The site poses an awkward chemical problem: it is made mostly of loops, where greasy methionine, isoleucine and proline side chains lie among polar backbone groups. A binder has to cover the former without depriving the latter of hydrogen bonds. The target is sulfide dehydrogenase from Candidatus Pelagibacterales, possibly a single domain of it, and the binder is a nanobody. All structures and binding effects described here are predictions, and none has been measured.

Target sequence: MKKNNFFYSLIVISILSFIPVKADQKFDLGKDLFLNKGNCAMCHMLADAQSSGMIGPNLNELRPDKMIIENVVKNGIGVMPAFEGMLSSEEIEAVAHYVSIAANN

Starting nanobody: QVQLQESGGGLVQAGGSLRLSCAASGFTFGIWLMGWYRQAPGKEREFVAAILSDDSIKYADSVKGRFTISRDNAKNTVYLQMNSLKPEDTAVYYCAALGPSPSGMNRYWGQGTQVTVSS

This is the structural model for those sequences.
């Protein structure tokens, strides 16, 4: 049955083409922090995170750049708390990386 | 251990009122936010109202003018006065809190209390 063997070989090649190249680890960390350690989704809408928070600004509308996000997350602004001391500098950068990308989707 | 205990849910006729309570205990580093979320069958949990640590208050647009959130600072207890209730307010109401800690901004939920508004 030569067609079955050929079809099986094509399926194997297709499966190998879906083996992910090393994903953006900072994006994945930032999303996890947004949802869990930082609980940013409680206050912010961000479509990629499937969050619908209404206390803070909608991040898909605001579309902040990474440096602004880092500064605001570190230091707080208005009613948004400062996360310095709760998140490390590396974790704050990861959240900012994630949000800066996800807000433009 | 952190606990949030809701009470005051029940069955009420449209146009009626209910008052929900949520008592918080076990927070070591304070409470940044206390408030209410709700979840209707087949829908995602949605924001209703919150009081922040600076005493600012936020409401969802769908409840403004009908619901009032308040806090008893001495008891770490928040209340949701729900007036002019509509069938679309039917949901499980969850008390929520955000508490700071050295390891993050921690989120807590109560067990939920059912509010049913009949037409």
């Amino acid at each position: 049955m030569k067609k079955n063997n050929f079809f099986y070989s094509l399926i194997v090649i297709s499966i190998l083409s879906f083996i992910p190249v090393k994903a953006d680890q900072k994006f994945d960390l930032g999303k996890d922090l947004f949802l869990n350690k930082g609980n940013c989704a409680m206050c912010h809408m961000l479509a990629d995170a499937q969050s619908s928070g209404m206390i803070g600004p909608n991040l898909n509308e605001l579309r902040p750049d990474k440096m602004i996000i880092e500064n605001v997350v570190k230091n707080g602004i208005g009613v948004m708390p400062a996360f310095e001391g709760m998140l490390s500098s590396e974790e704050i950068e990861a959240v900012a990386h994630y949000v800066s990308i996800a807000a433009n989707n | 251990q952190v606990q949030l205990q809701e009470s005051g849910g029940g069955l009420v006729q449209a146009g009626g009122s209910l008052r929900l309570s949520c008592a918080a205990s076990g927070f070591t580093f304070g409470i940044w936010l206390m408030g209410w979320y709700r979840q209707a069958p087949g829908k995602e949990r949605e924001f209703v109202a919150a009081i922040l640590s600076d005493d600012s208050i936020k409401y969802a647009d769908s409840v403004k003018g009908r619901f009032t959130i308040s806090r008893d600072n001495a008891k770490n207890t928040v209340y949701l006065q729900m007036n002019s209730l509509k069938p679309e307010d039917t949901a499980v109401y969850y008390c929520a809190a955000l508490g700071p800690s050295p390891s993050g901004m921690n989120r807590y939920w109560g067990q939920g209390t059912q509010v049913t508004v009949s037409s």

Numbering runs sequentially along each chain, without an antibody scheme. At the outset, the nanobody's Tyr37, Leu98, Arg107 and Trp109 gather around target Met42, while its Phe47, Leu52 and Lys58 meet target Ile55. Each step mutates the template, meaning the best design so far.

The first step changes Arg107 to His in CDR3, where the arginine lies against target Asn39 and Met42. The variant scores below the template. No reliable pose emerges, but a plausible reading is that the shorter, mostly neutral histidine cannot match arginine's reach.

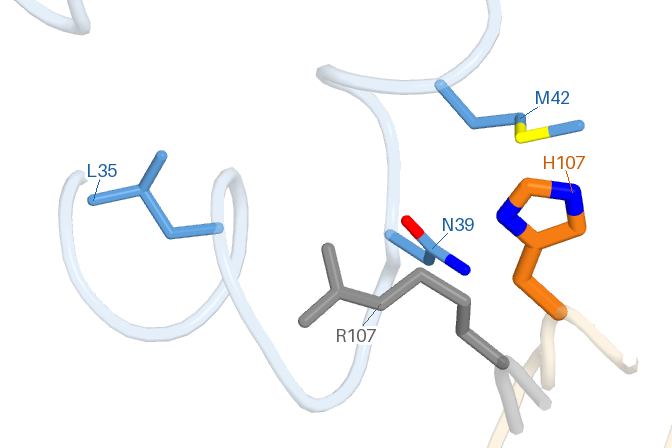
Arg107 to His beside target Leu35, Asn39 and Met42, with the old side chain gray, the new one orange and target residues blue. These views use one predicted model apiece and draw its polar contacts as dashes; the text follows the consensus of the predictions, so the two can differ.

Next, Ser56 to Met in CDR2 comes with Ala96 to Lys in CDR3. The old residues only graze the target, at Val79 and Met42 respectively. Predicted affinity is far lower, and the binding geometry is uncertain. A long, charged lysine may fit poorly beside Met42, though either mutation could be responsible.

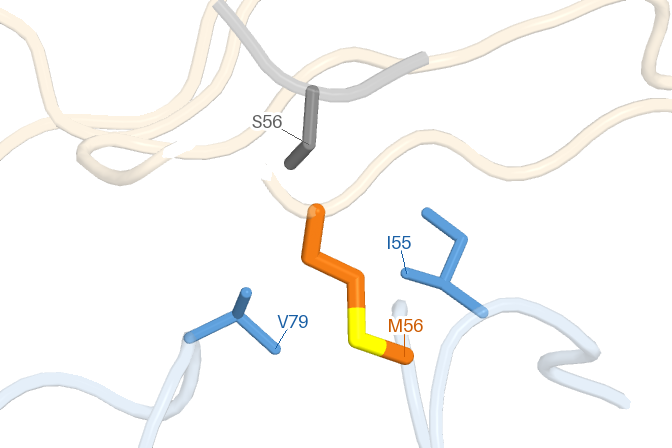
Ser56 to Met, shown with target Ile55 and Val79.

Arg107 to Tyr puts an aromatic ring in place of the side chain resting on target Asn39 and Met42. This is expected to hurt badly, and the new contacts cannot be assigned. With both histidine and tyrosine losing, the position seems to need arginine's flexibility, charge or hydrogen-bonding tip.

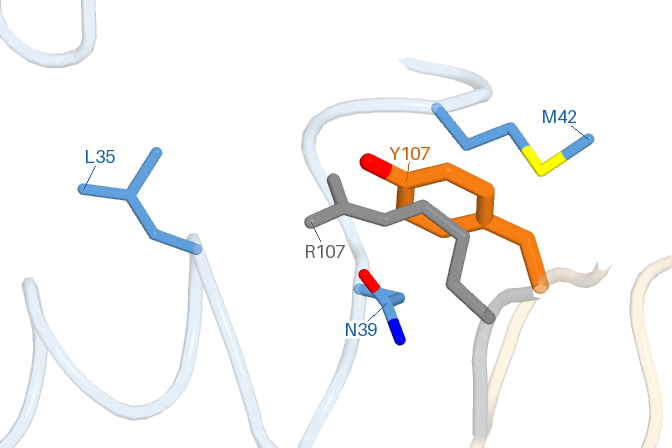
Arg107 to Tyr near target Leu35, Asn39 and Met42.

Pro100 to Leu and Met105 to Tyr arrive together in CDR3. The proline touches target Met86. The methionine sits against target Pro81, Phe83 and Met86, and its backbone hydrogen-bonds to Lys37 and Asn39. The pair scores far below the template and yields no dependable pose. Tyrosine may be too rigid for that niche, but its effect cannot be separated from the leucine's.

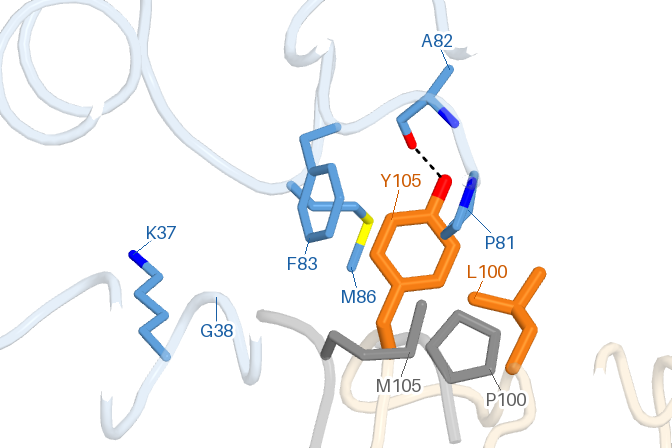
Met105 to Tyr and Pro100 to Leu among target Lys37, Gly38, Pro81, Ala82, Phe83 and Met86.

In CDR2, Lys58 to Tyr replaces a side chain that leans on target Ile55. Predicted affinity is higher, and this variant becomes the template. The tyrosine keeps the same partner, and elsewhere the binder's Arg107 gains a hydrogen bond to target Asn39. An aromatic face probably covers the hydrophobic isoleucine better than a mobile, charged chain does.

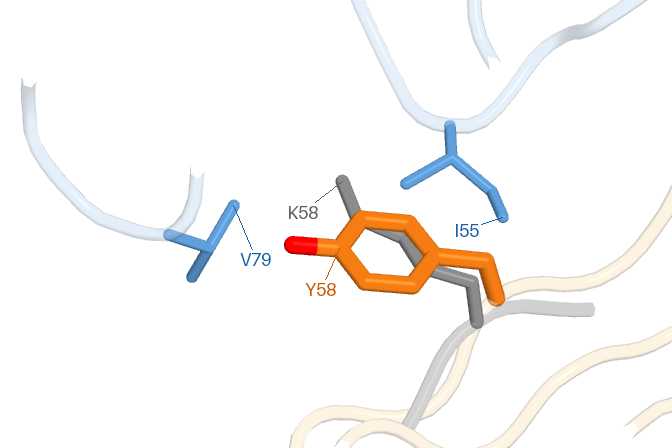
Lys58 to Tyr alongside target Ile55 and Val79.

The following step combines Leu52 to Ile, at a CDR2 contact with target Val79, and Met105 to Gly, which removes the side chain lying on target Pro81, Phe83 and Met86. Together they are expected to hurt greatly. The complex cannot be modelled with confidence. Lost packing and a looser CDR3 would make sense of this, although isoleucine's different branching may contribute.

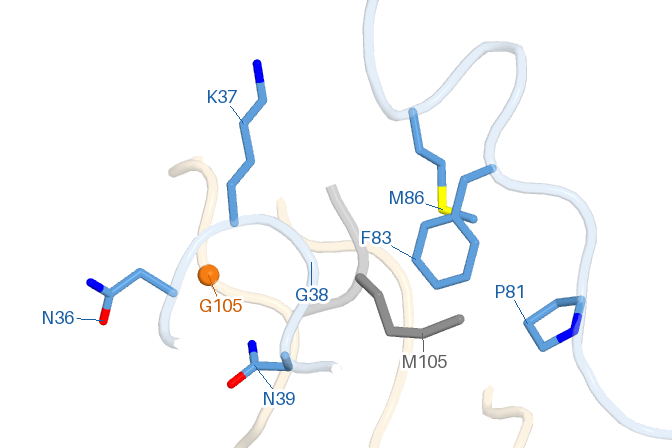
Met105 to Gly, overlaid on the earlier design's pose, with target residues including Lys37, Asn39, Pro81, Phe83 and Met86.

Pro100 to Lys alters the CDR3 contact with target Met86, this time as a single mutation. It scores far above the template and is carried forward. The lysine spans target Pro81 as well as Met86, while the binder's Met105 gives up those residues and picks up target Gly38. Framework Phe47 also gains a backbone hydrogen bond to target Ser52. Lysine's long hydrocarbon stem likely suits this nonpolar patch, and removing the proline may let the loop settle differently.

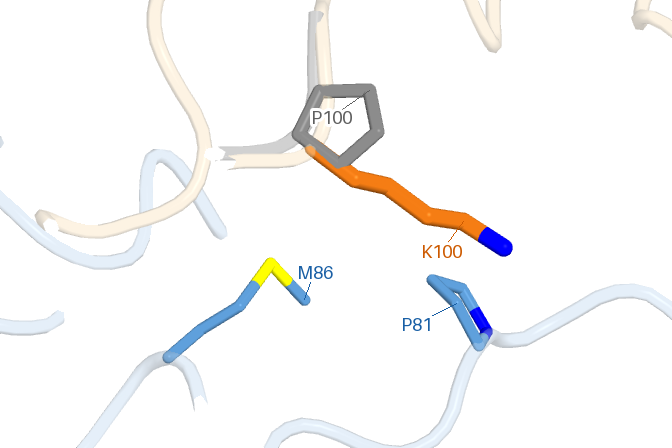
Pro100 to Lys with target Pro81 and Met86.

Met105 to Trp enlarges a residue that now fits against target Gly38 and Phe83, its backbone still bonded to Lys37 and Asn39. Predicted affinity is much lower. There is no trustworthy pose to inspect, but the indole may be too bulky to let the backbones approach each other.

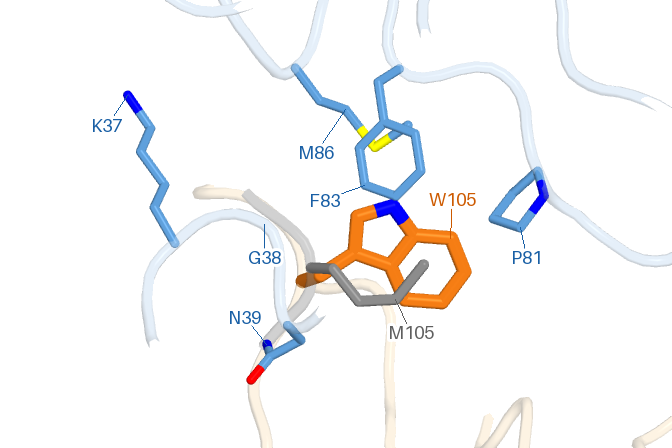
Met105 to Trp amid target Lys37, Gly38, Asn39, Pro81, Phe83 and Met86.

One residue along, Asn106 to Tyr changes a position that just brushes target Asn39. The result scores far below the template. Tyrosine makes the same marginal contact, but binder Lys100 loses target Pro81, binder Met105 trades target Gly38 for Met86, and binder Leu52 gains target Ile55. The harm therefore looks indirect, perhaps through a shift in how CDR3 sits.

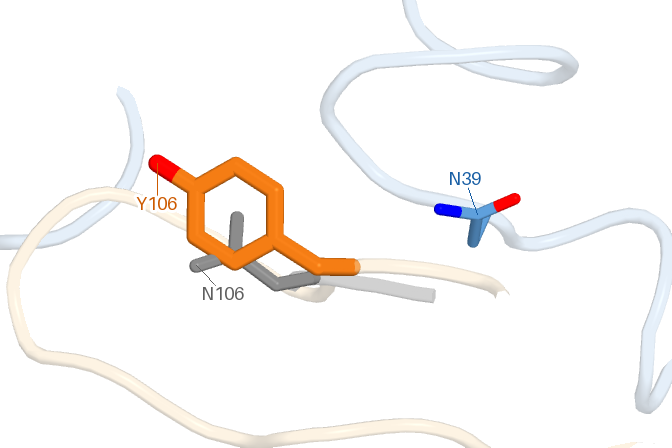
Asn106 to Tyr next to target Asn39.

Gly99 to Val and Ser103 to Gly follow, both in CDR3. The glycine has no persistent target partner, and the serine only skims target Lys37 and Met86. The pair is expected to help, so both mutations join the template. Contacts are essentially unchanged and do not explain the gain. An effect on loop shape is possible, from either mutation or both.

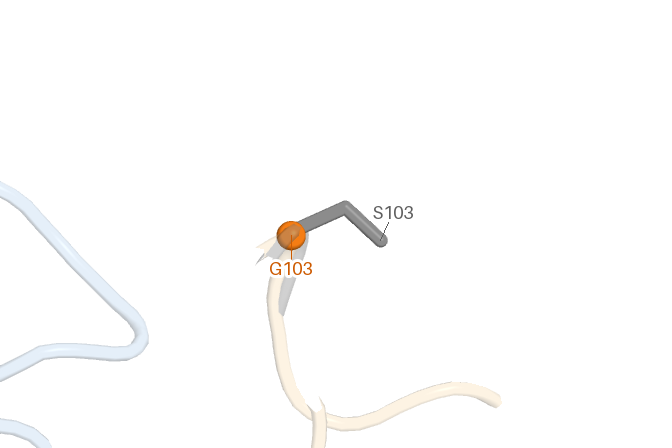
Ser103 to Gly, with no target residue near enough to draw.

Leu98 to Tyr is then paired with Met105 to Gln. The CDR3 leucine covers target Asn39 and Met42, and the methionine still meets target Gly38 and Phe83. Predicted affinity is far lower, with no well-defined pose. Tyrosine could crowd Met42, or glutamine could be too polar beside Phe83; this step cannot tell them apart.

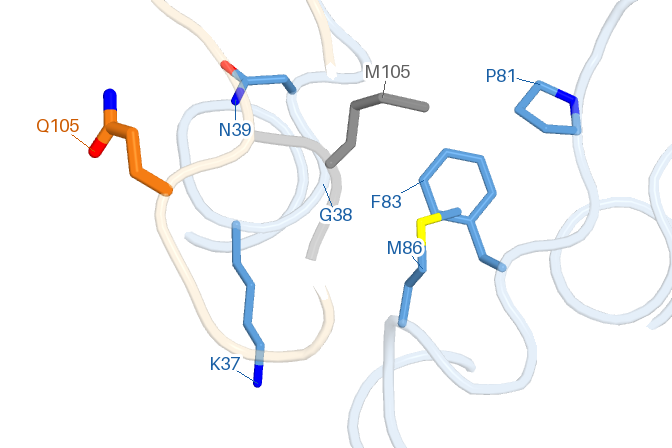
Met105 to Gln, overlaid on the earlier design's pose, with target residues including Lys37, Gly38, Asn39 and Phe83.

Ala96 to Ile adds hydrophobic bulk at the base of CDR3, where alanine scarcely reaches target Met42. This scores far below the template, even though the isoleucine does pack against Met42. Other binder side chains already surround that methionine, so a branched newcomer may strain the arrangement. Limited room would also fit the earlier loss involving lysine here.

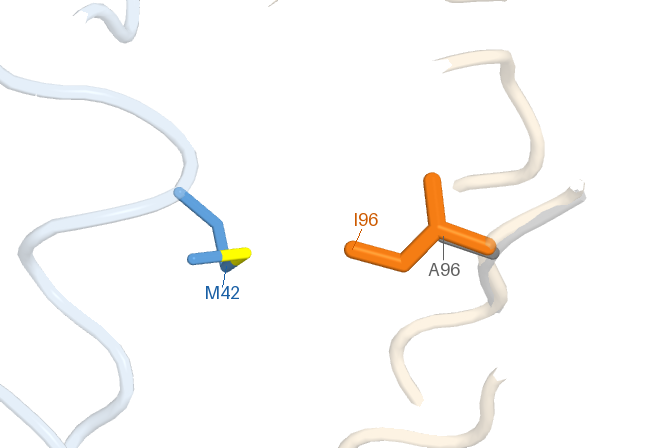
Ala96 to Ile beside target Met42.

Ser53 to Arg, at a CDR2 position with no lasting target contact, accompanies Lys100 to Arg, where the lysine lies across target Pro81 and Met86. The combination is expected to hurt severely. Arg53 finds no steady partner, while Arg100 keeps the packing and adds a hydrogen bond to the backbone of target Ala82. These contacts do not account for the loss, and neither arginine can be singled out.

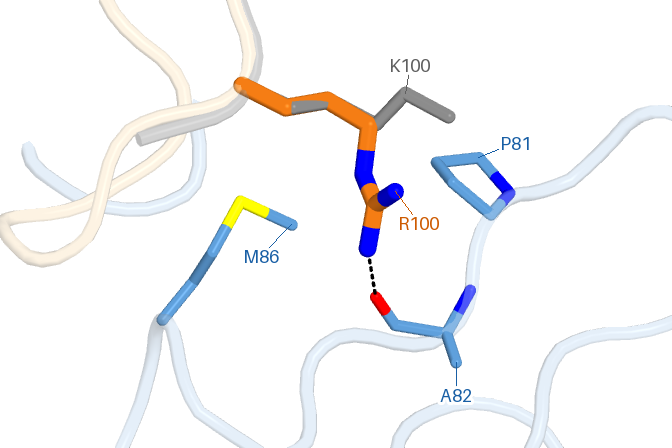
Lys100 to Arg with target Pro81, Ala82 and Met86.

Gly104 to Trp places a side chain on a CDR3 residue whose backbone hydrogen-bonds to that of target Met86. Predicted affinity is lower. The bond disappears, and tryptophan only glances off target Lys37 and Met86. Binder Lys100 also loses its packing, and Met105 its backbone bond to target Lys37. Glycine probably permits a close approach or a turn on which its neighbors depend.

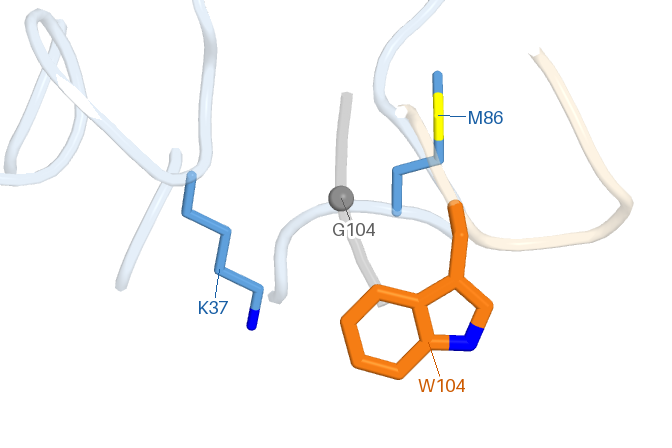
Gly104 to Trp near target Lys37 and Met86.

Ser101 to Gly trims a CDR3 residue in faint contact with target Gly85 and Met86. The variant scores about level with the template, which is retained. Glycine makes the same faint contacts, suggesting that the serine hydroxyl contributes little.

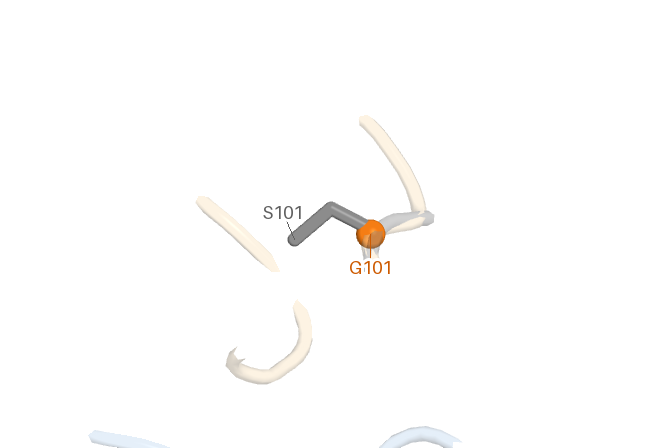
Ser101 to Gly, with no target residue within drawing distance.

Ser101 to Phe sets a large ring at that same edge, by target Gly85 and Met86. It is expected to hurt, and serine stays. The ring finds no stable partner, and binder Lys100 lets go of target Met86. Binder Met105 picks up that residue but loses target Gly38 and the backbone bond to Lys37. Since glycine is tolerated, the likely trouble is added bulk disturbing the loop.

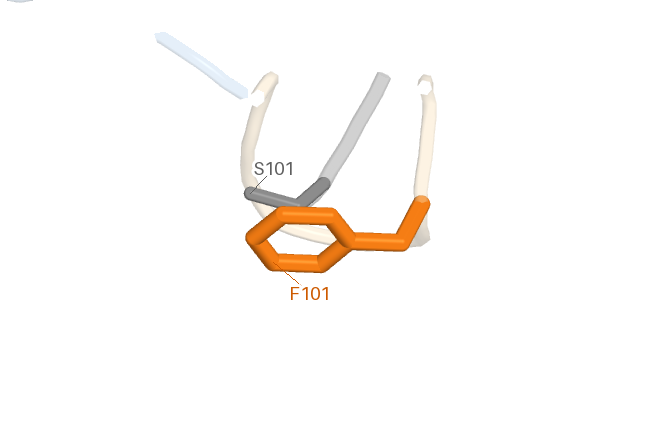
Ser101 to Phe, with no target residue close enough to show.

The best design carries Lys58 to Tyr, Gly99 to Val, Pro100 to Lys and Ser103 to Gly. Its predicted affinity is far higher than the starting nanobody's, and its interface is modelled with confidence.

Final nanobody: QVQLQESGGGLVQAGGSLRLSCAASGFTFGIWLMGWYRQAPGKEREFVAAILSDDSIYYADSVKGRFTISRDNAKNTVYLQMNSLKPEDTAVYYCAALVKSPGGMNRYWGQGTQVTVSS

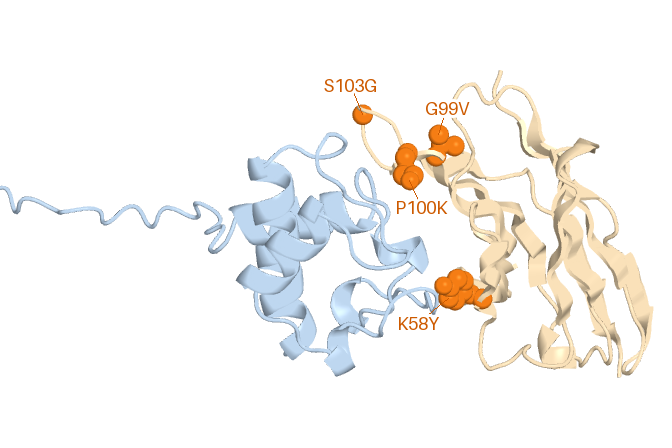
The whole final complex, with the target pale blue, the binder pale orange and side chains that differ from the start as orange spheres.

The predictions favor a binder that covers this target's nonpolar patches while pairing closely with its backbone. Around target Met42, that means keeping Tyr37, Leu98 and Trp109, a small residue at 96, and Arg107, which hydrogen-bonds to target Asn39 and the backbone of Leu35. Over target Ile55 they favor aromatic Tyr58 alongside Phe47, while Trp32 covers target Cys43 and Pro81. Of these, Trp32, Tyr37, Phe47 and Trp109 are never varied, so their case rests on modelled contacts alone.

Within CDR3, the preferred arrangement lays Lys100 across target Pro81 and Met86, keeps Gly104 for its backbone bond, and fits a flexible Met105 against target Gly38 and Phe83, with Val99 and Gly103 favored as a pair. The changes to avoid are extra bulk at 96, rings in place of Arg107, and large aromatics at 101, 104, 105 or 106. Even where a position hardly meets the target, enlarging it can cost the modelled contacts of its neighbors.